# Mutating a minibinder against a Vibrio DUF2829 protein

The target was a DUF2829 domain-containing protein from an unclassified Vibrio.

Target sequence: MELYLGLKLVKASLMTREAYNQYRGWALPEDEKHLAKEQGYLVEYLDGGTANHPDHKGYISWSPMNVFSVAYKRSGFLNFSHALELTKQGYRVCRPHWGNKFLFMMDNVERVRGRLGLEPNNYLTISGKNTTNRRWDINQEDVMANDWEIVQ

Starting binder sequence: SEEEKERALEEFKKLAERVAREEVAEYLKKHAKKNGFLTVADRKEIRELILKEVFKEAEEKGMVITEDDIYYLDLLPQNAPKLQEYADEAVKAQ

Predicted complex (target, then binder):
Amino acid sequence: MELYLGLKLVKASLMTREAYNQYRGWALPEDEKHLAKEQGYLVEYLDGGTANHPDHKGYISWSPMNVFSVAYKRSGFLNFSHALELTKQGYRVCRPHWGNKFLFMMDNVERVRGRLGLEPNNYLTISGKNTTNRRWDINQEDVMANDWEIVQ
Amino acid sequence: SEEEKERALEEFKKLAERVAREEVAEYLKKHAKKNGFLTVADRKEIRELILKEVFKEAEEKGMVITEDDIYYLDLLPQNAPKLQEYADEAVKAQ
Repeated sequence: MELYLGLKLVKASLMTREAYNQYRGWALPEDEKHLAKEQGYLVEYLDGGTANHPDHKGYISWSPMNVFSVAYKRSGFLNFSHALELTKQGYRVCRPHWGNKFLFMMDNVERVRGRLGLEPNNYLTISGKNTTNRRWDINQEDVMANDWEIVQ
Repeated sequence: SEEEKERALEEFKKLAERVAREEVAEYLKKHAKKNGFLTVADRKEIRELILKEVFKEAEEKGMVITEDDIYYLDLLPQNAPKLQEYADEAVKAQ
């Protein structure tokens, strides 16, 4: 067996086990009825899996609270690994004290135009209030931070 | 003048946003994505389609593409929530 590491972006809402089963139109099995009030999350996956409920675009499942809390962090509690993956997926990220600044992943749009024979070149860019986008100067304090946010 | 530059940028933004909406809608139809969900791979393909069509239409209209226009194009197709918003609009309009 080989080691794998996964990072996923999901939508989630607090929901008891019985509430999720009711939402799915399922009865709890007799051997699970004592777990009806267990707290957890309705989880919707954003990875293009087949939808299994008409009100959701993605696949949904239910996760117990303790399992969910280990696997997922919310905006404002992300580390840089989370933030970097989000930029690769087309999201913007920031630190709380950055004001209107944010990072995003840039690709050289001029290559599509065919100018200068440019190759695709992905790099982290920081947006400034009054300036052209700039290549981000990476530093230890930002990389080691655990308060990264998703820019809405 | 500064007013002419601002007007030109707004015209370019309108062109780019219209093209983005149209390309997303066409992509959904072509790939039979009835619920409008865009994966990372979908958004990467759509980005290429948007950029190609924007440059084509801008050239046809004789528009001079500025650094501010390029800055805007760097942001628009790299905005996953915005592209998903366009997809949701396209599905709802059906």

All structures and outcomes here were computed, and none was tested by experiment.

## Trial 1: Ile65Val + Glu67Asp + Gln78Asn

The first trial shortened the binder's loop residues Ile65 and Gln78, along with Glu67 in helix 3. The starting design could not be placed reliably on the target, so none had known partners.

The combination was predicted to improve binding and became the template, the best design so far, on which the next mutations were made. The binder now had a defined position, yet Val65 only grazed the target's Arg113, Asn78 brushed its Gly90 and Met105, and Asp67 made no lasting contact. Such light contacts did not explain the gain.

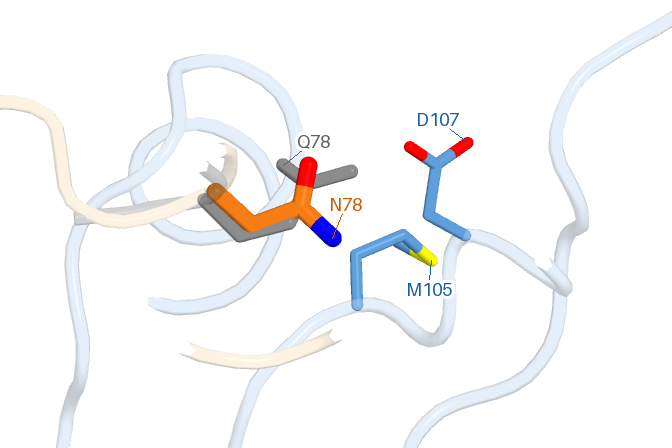
Gln78Asn near the target's Met105 and Asp107, with the old side chain gray, the new one orange and target residues blue. Dashes in these pictures mark polar contacts in a single prediction; the description keeps to bonds found in a majority of the models.

## Trial 2: Phe37Leu + Asp74Lys + Pro81His

The binder's Phe37, in a loop, lay against the target's Leu46, Gly48 and Lys57. Asp74 in helix 3 touched target Met106 and Val109, hydrogen-bonding to the latter's backbone, while Pro81 in helix 4 rested on target Tyr91.

These mutations were predicted to impair binding severely and were dropped. The variant had no dependable placement. Reversing the charge at 74 or losing the rigid proline could have mattered, but the effects could not be separated.

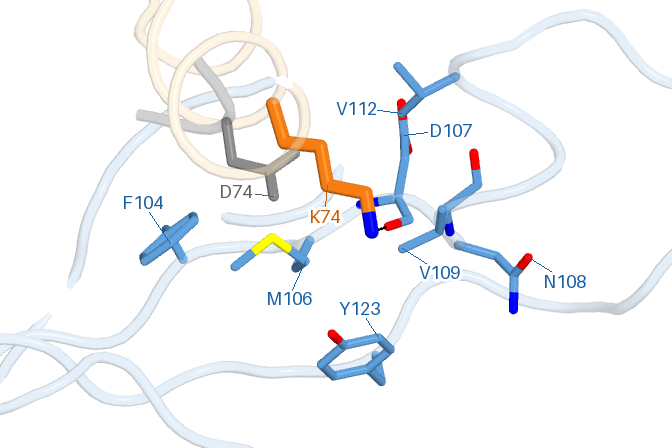
Asp74Lys with the target's Met106, Asp107, Val109 and Val112.

## Trial 3: Glu48Ala

Glu48, in the binder's helix 2, formed a salt bridge with the target's Arg111.

Trimming it to alanine was predicted to impair binding, so the template stood. Ala48 had no steady partner. The binder's Phe55 also lost target Val109 and Arg113, and its Ile70 lost Val109. New contacts from binder Asp74 to target Asn133 and from binder Leu75 to target Arg92 did not compensate. The salt bridge had probably helped seat helix 2 against the target's helix.

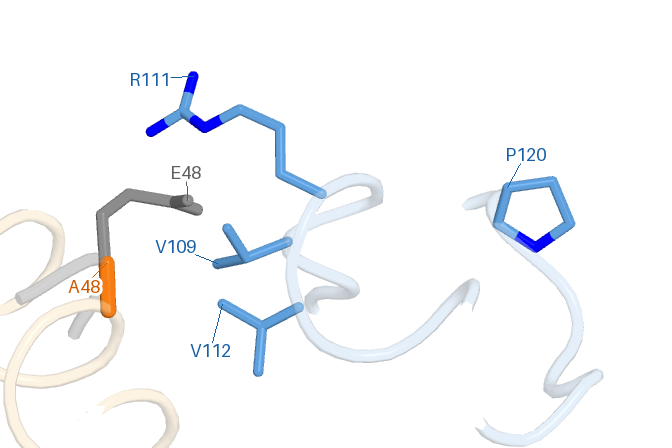
Glu48Ala beside the target's Val109, Arg111 and Val112.

## Trial 4: Glu48Thr + Pro81Val + Gln84Arg

This trial replaced the binder's Glu48, still paired with target Arg111, and two residues of helix 4. Pro81 sat on the target's Tyr91, and Gln84 just reached its Lys57.

The set was predicted to impair binding and was not kept. The binder's position became uncertain. Threonine could not replace the acidic partner of Arg111, and an arginine near Lys57 might have been repelled, though neither idea was tested separately here.

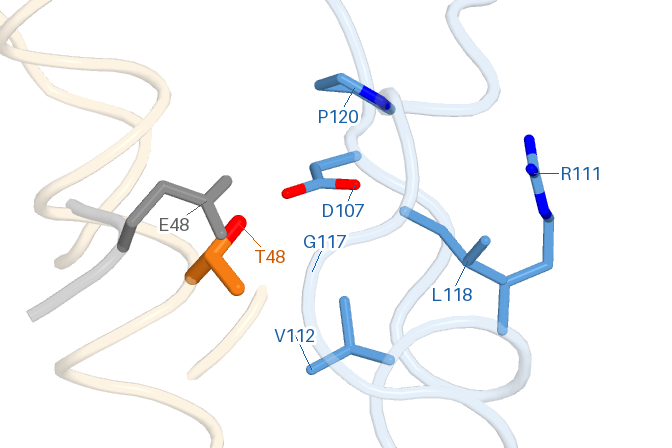
Glu48Thr with the target's Asp107, Arg111, Val112 and Leu118.

## Trial 5: Arg43Ile + Ile70Leu + Asn79Tyr

In the binder's helix 2, Arg43 hydrogen-bonded to the backbone of target Gln89. Ile70 in helix 3 leaned on the target's Val109 and Glu110, and the loop residue Asn79 skimmed its Gly90 and Arg92.

Again the mutations were predicted to impair binding, leaving the template unchanged. Ile43 lost touch with the target, Leu70 met target Arg113 in place of the former partners, and Tyr79 lay against target Arg92. That last contact apparently did not offset the lost hydrogen bond and altered packing.

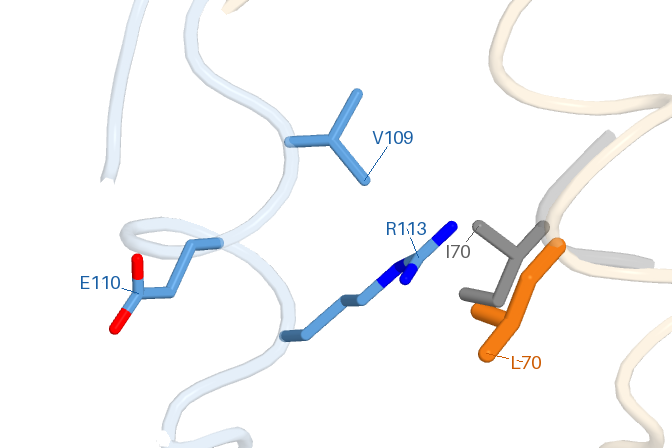
Ile70Leu facing the target's Val109, Glu110 and Arg113.

## Trial 6: Glu48Trp + Phe55Tyr + Asn78Leu + Ala80Gln

Besides Glu48 and its bridge to target Arg111, this trial changed the binder's Phe55, which reached from helix 2 to the target's Val109, Val112 and Arg113. Asn78 lightly touched target Gly90 and Met105. Ala80 in helix 4 fitted against target Gly90 and Tyr91, sharing a main-chain hydrogen bond with Gly90.

The variant was predicted to impair binding greatly and was discarded. It could not be positioned with confidence. Crowding was plausible, particularly with glutamine where alanine had sat so near the target's backbone, but the salt bridge had also been removed.

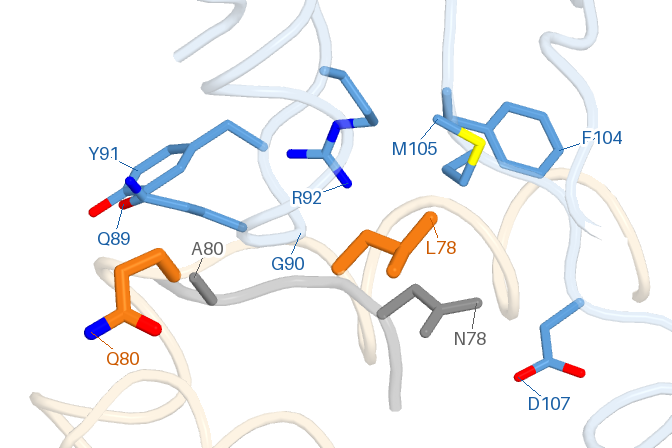
Ala80Gln and Asn78Leu near the target's Gly90, Tyr91, Arg92 and Met105.

## Trial 7: Asn35Asp

The binder's loop residue Asn35 lay against target Lys57 and hydrogen-bonded to its backbone.

Although it kept the side chain's shape, the mutation was predicted to impair binding and was left behind. Asp35 made no persistent contact, and the binder shifted. Its Phe37 traded target Lys57 for Asp47, its Leu51 and Phe55 left target Val109, and helix 3 picked up target Arg113 and Thr131. An amide can donate a hydrogen bond and a carboxylate cannot, so the site probably needed a donor more than a charge to match the lysine.

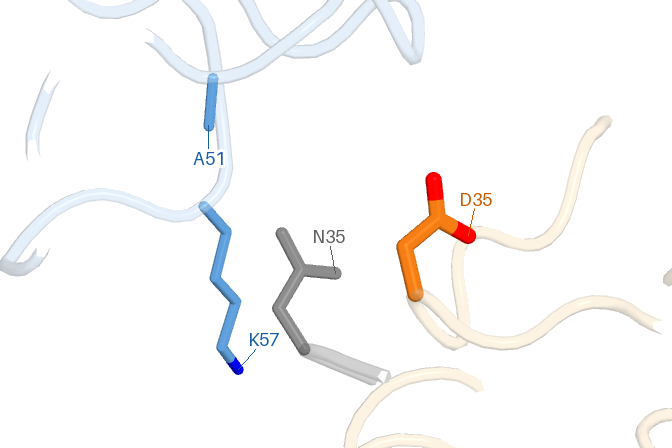
Asn35Asp beside the target's Ala51 and Lys57.

## Trial 8: Phe37Leu

Here the binder's Phe37 was changed alone. Its ring had covered the target's Leu46, Gly48 and Lys57.

Leucine was predicted to improve binding markedly, and this design became the template. Leu37 kept target Leu46 and Lys57 while giving up Gly48. The contacts alone did not explain so large a gain, though a smaller aliphatic side chain may have fitted better between a leucine and the hydrocarbon stem of a lysine. In hindsight, the loss in trial 2 more likely came from the accompanying mutations.

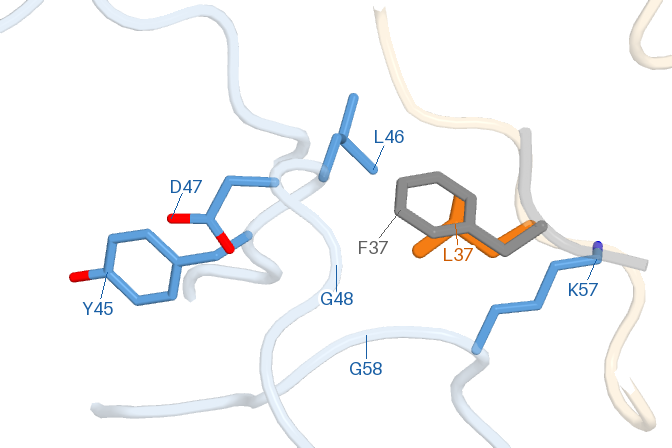
Phe37Leu among the target's Leu46, Asp47, Gly48 and Lys57.

## Trial 9: Phe55Met + Asp67Ser + Asp74Glu

In the new template, the binder's Phe55 rested on target Val112, and its Asp67 had no regular partner. Asp74 touched the target's Met106 and Val109, close to the like charge of its Asp107.

Together the changes were predicted to impair binding sharply, and none was retained. Met55 reached target Val112 and Leu116, Ser67 stayed unengaged, and Glu74 kept target Met106 while hydrogen-bonding to target Asn133. The binder moved, however, breaking its Glu48 bridge to target Arg111 and its Ile70 contact with target Val109. Those losses probably outweighed the additions.

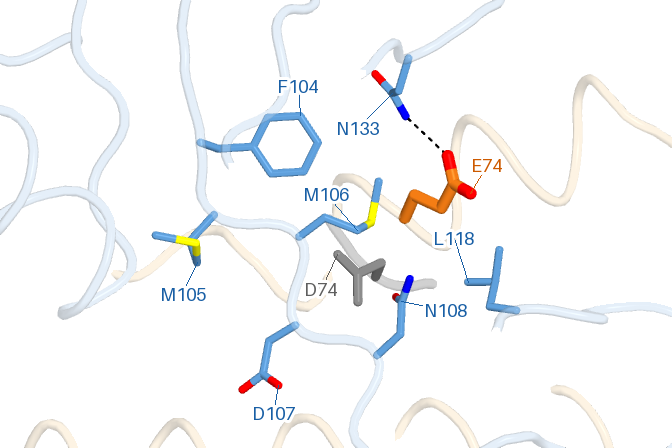
Asp74Glu with the target's Met106, Asp107 and Asn133.

## Trial 10: Glu48Leu + Ile70Lys + Leu75Phe

The binder's Glu48 paired with target Arg111. In helix 3, Ile70 touched target Val109, and Leu75 nestled against Phe102 and Phe104 in the target's strands.

This trio too was predicted to impair binding heavily and was set aside. The new contacts looked reasonable: Leu48 met target Val112, Lys70 added a salt bridge to target Glu110, and Phe75 lay on target Arg92 and Phe104. But the Arg111 bridge and Phe102 contact were gone, binder Phe55 left target Val112, and binder Asn78 lost a hydrogen bond to the backbone of target Met105. The new interactions seemed to have displaced more useful ones.

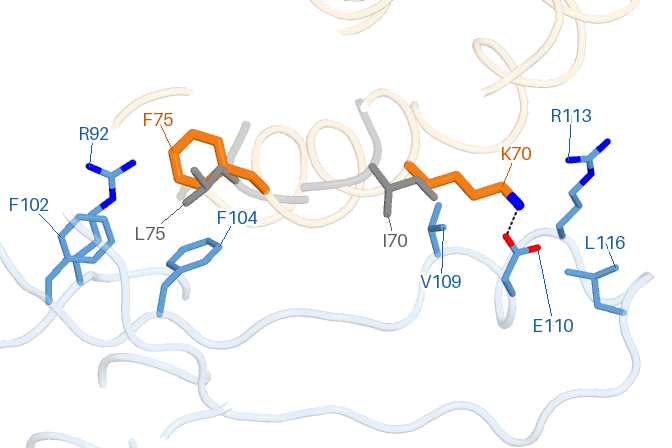
Leu75Phe and Ile70Lys with the target's Arg92, Phe102, Phe104, Val109 and Glu110.

## Trial 11: Thr39Gln + Val54Ala + Tyr71Phe + Asp74Gln

The binder's loop residue Thr39 touched target Asp47, while Val54 in helix 2 had no consistent partner. Tyr71 in helix 3 contacted the target's Phe104, Met106 and Asn133 and hydrogen-bonded to its Ser127. Asp74 still lay on target Met106 and Val109, near Asp107.

The combination was predicted to improve binding, and all four mutations entered the template. Gln39 kept target Asp47, Ala54 remained uninvolved, and Phe71 retained target Met106 and Asn133. Gln74 touched the target's Met106, Asp107 and Val112, hydrogen-bonding to the Asp107 backbone.

Target Arg113 now gained a backbone hydrogen bond with binder Val65, a salt bridge with Asp67 and contact with Ile70. The binder's Arg47 lost a bridge to target Asp107, and its Ala80 lost some packing with target Gly90. Replacing an acid near Asp107 with a neutral amide plausibly helped, but no mutation could be credited alone.

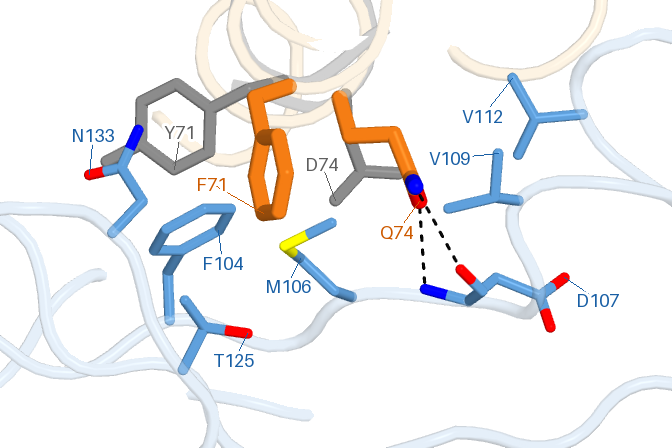
Asp74Gln and Tyr71Phe with the target's Met106, Asp107, Val112 and Asn133.

## Trial 12: Gln74Lys

This trial changed only the binder's Gln74, which contacted the target's Met106, Asp107 and Val112 and bonded to the Asp107 backbone.

Lysine was predicted to impair binding substantially, so glutamine stayed. Lys74 formed no salt bridge with target Asp107, instead touching target Met106 and Val109 and bonding to the Val109 backbone. The binder shifted: its Glu48 gained target Leu118, but Val65 and Asp67 lost target Arg113, and Ile70 lost target Val112. Taken with the aspartate and glutamate variants, this suggested that the site suited a neutral amide better than either charge.

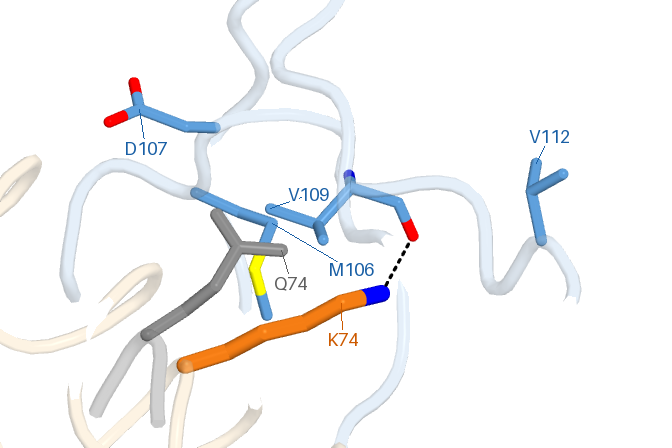
Gln74Lys beside the target's Met106, Asp107, Val109 and Val112.

## Trial 13: Arg47Lys

Arg47, in the binder's helix 2, sat near the target's similarly charged Arg111.

The swap was predicted to leave binding essentially unchanged, and the template kept arginine. Lys47 only brushed target Met105. With the charge conserved and little contact either way, the choice probably mattered little.

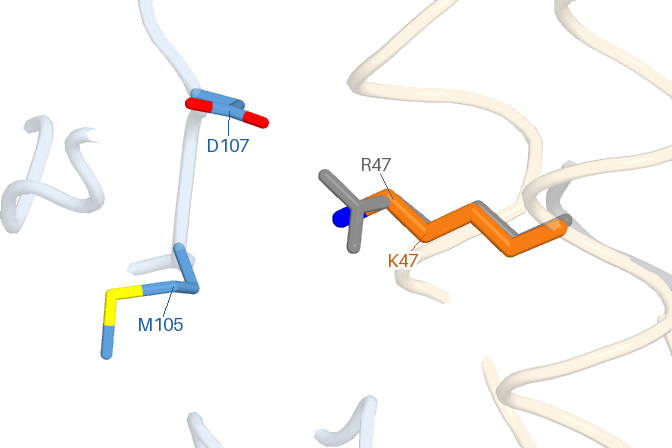
Arg47Lys near the target's Met105 and Asp107.

## Trial 14: Asp67Phe + Gln74Lys + Asn78Glu + Asp88Leu

The binder's Asp67 bridged to target Arg113, and Asp88 in helix 4 to target Lys57. Gln74 held the target's Met106, Asp107 and Val112. Asn78 lay on target Phe104 and made hydrogen bonds with target Arg92 and the Met105 backbone.

The mutations were predicted to impair binding drastically and were abandoned. No trustworthy arrangement of the complex emerged. Gln74Lys had already been costly alone, and removing the acidic partners of Arg113 and Lys57 may have added to the damage.

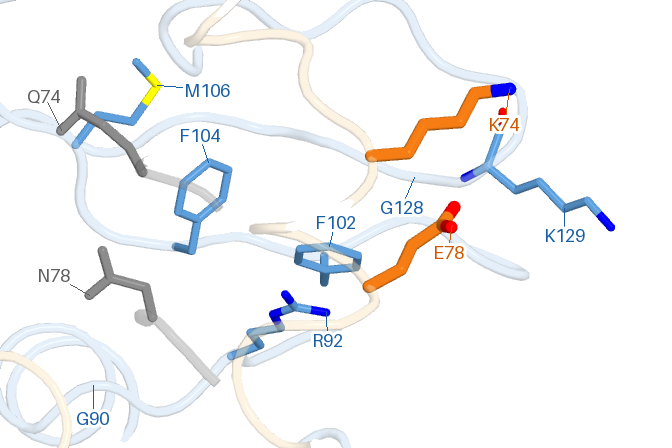
Gln74Lys and Asn78Glu, with the variant overlaid on the template's pose, near the target's Arg92, Phe104 and Met106.

## Trial 15: Leu38Ile

Leu38 followed Leu37 in the binder's loop and had no stable contact with the target.

Isoleucine was predicted to impair binding and was not adopted. Ile38 did not engage the target either, but binder Leu37 lost target Leu46, while binder Phe71 gained target Phe104. Branching next to the backbone may have reshaped the loop and displaced its neighbor.

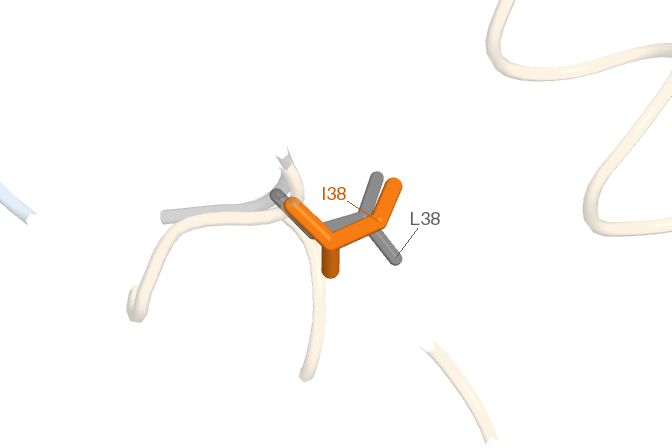
Leu38Ile, with no target residue near enough to be drawn.

## The final design

The best design came from trial 11 and carried Phe37Leu + Thr39Gln + Val54Ala + Ile65Val + Glu67Asp + Tyr71Phe + Asp74Gln + Gln78Asn. It was predicted to bind far better than the starting design, with a confidently modelled interface.

Final binder sequence: SEEEKERALEEFKKLAERVAREEVAEYLKKHAKKNGLLQVADRKEIRELILKEAFKEAEEKGMVVTDDDIFYLQLLPNNAPKLQEYADEAVKAQ

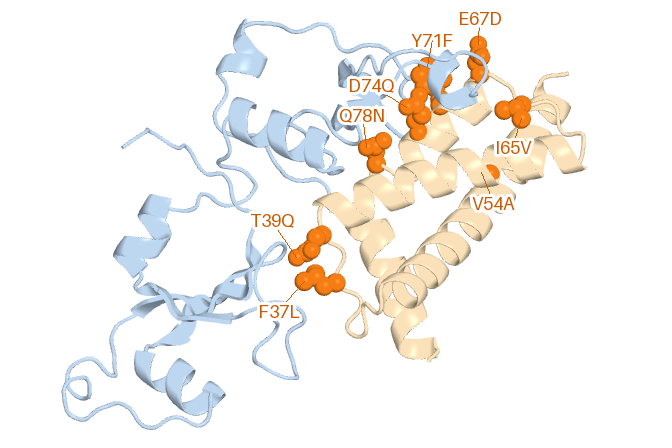
The final complex, with the target pale blue, the binder pale orange and side chains that differ from the start as orange spheres.

## What the predictions favored for this target

Around the target's Leu46 and Lys57, the predictions favored a hydrogen-bonding amide at binder position 35 and leucine at 37, supported by Leu38. Single mutations backed each choice. The binder's Asp88 supplied a counter-charge to Lys57.

Along the target's stretch from Met106 to Arg115, they favored a neutral glutamine at binder position 74, flanked by hydrophobic Ile70 and Phe71. Binder Phe55, Val65 and Asp67 gathered around target Arg113, and binder Glu59 paired with target Arg115. Glutamate at binder position 48 also seemed worth keeping, since every variant lacking it fared worse, although its bridge to target Arg111 was not among the final contacts.

At the target's Gln89 to Arg92 and its Phe102 and Phe104, the models relied on the binder's Arg43 as a hydrogen-bond partner, Leu75 as a hydrophobic anchor, and the compact Asn78, Asn79, Ala80 and Pro81 for backbone bonds and close packing. These were only changed in combinations, so their individual roles were less certain.

The predictions argued against lysine at 74, aspartate at 35, isoleucine at 38 and, more tentatively, extra bulk at 75 or 80. A nearby opposite charge on the target was not reason enough to add a charge to the binder, and new contacts were a poor trade when established ones were lost.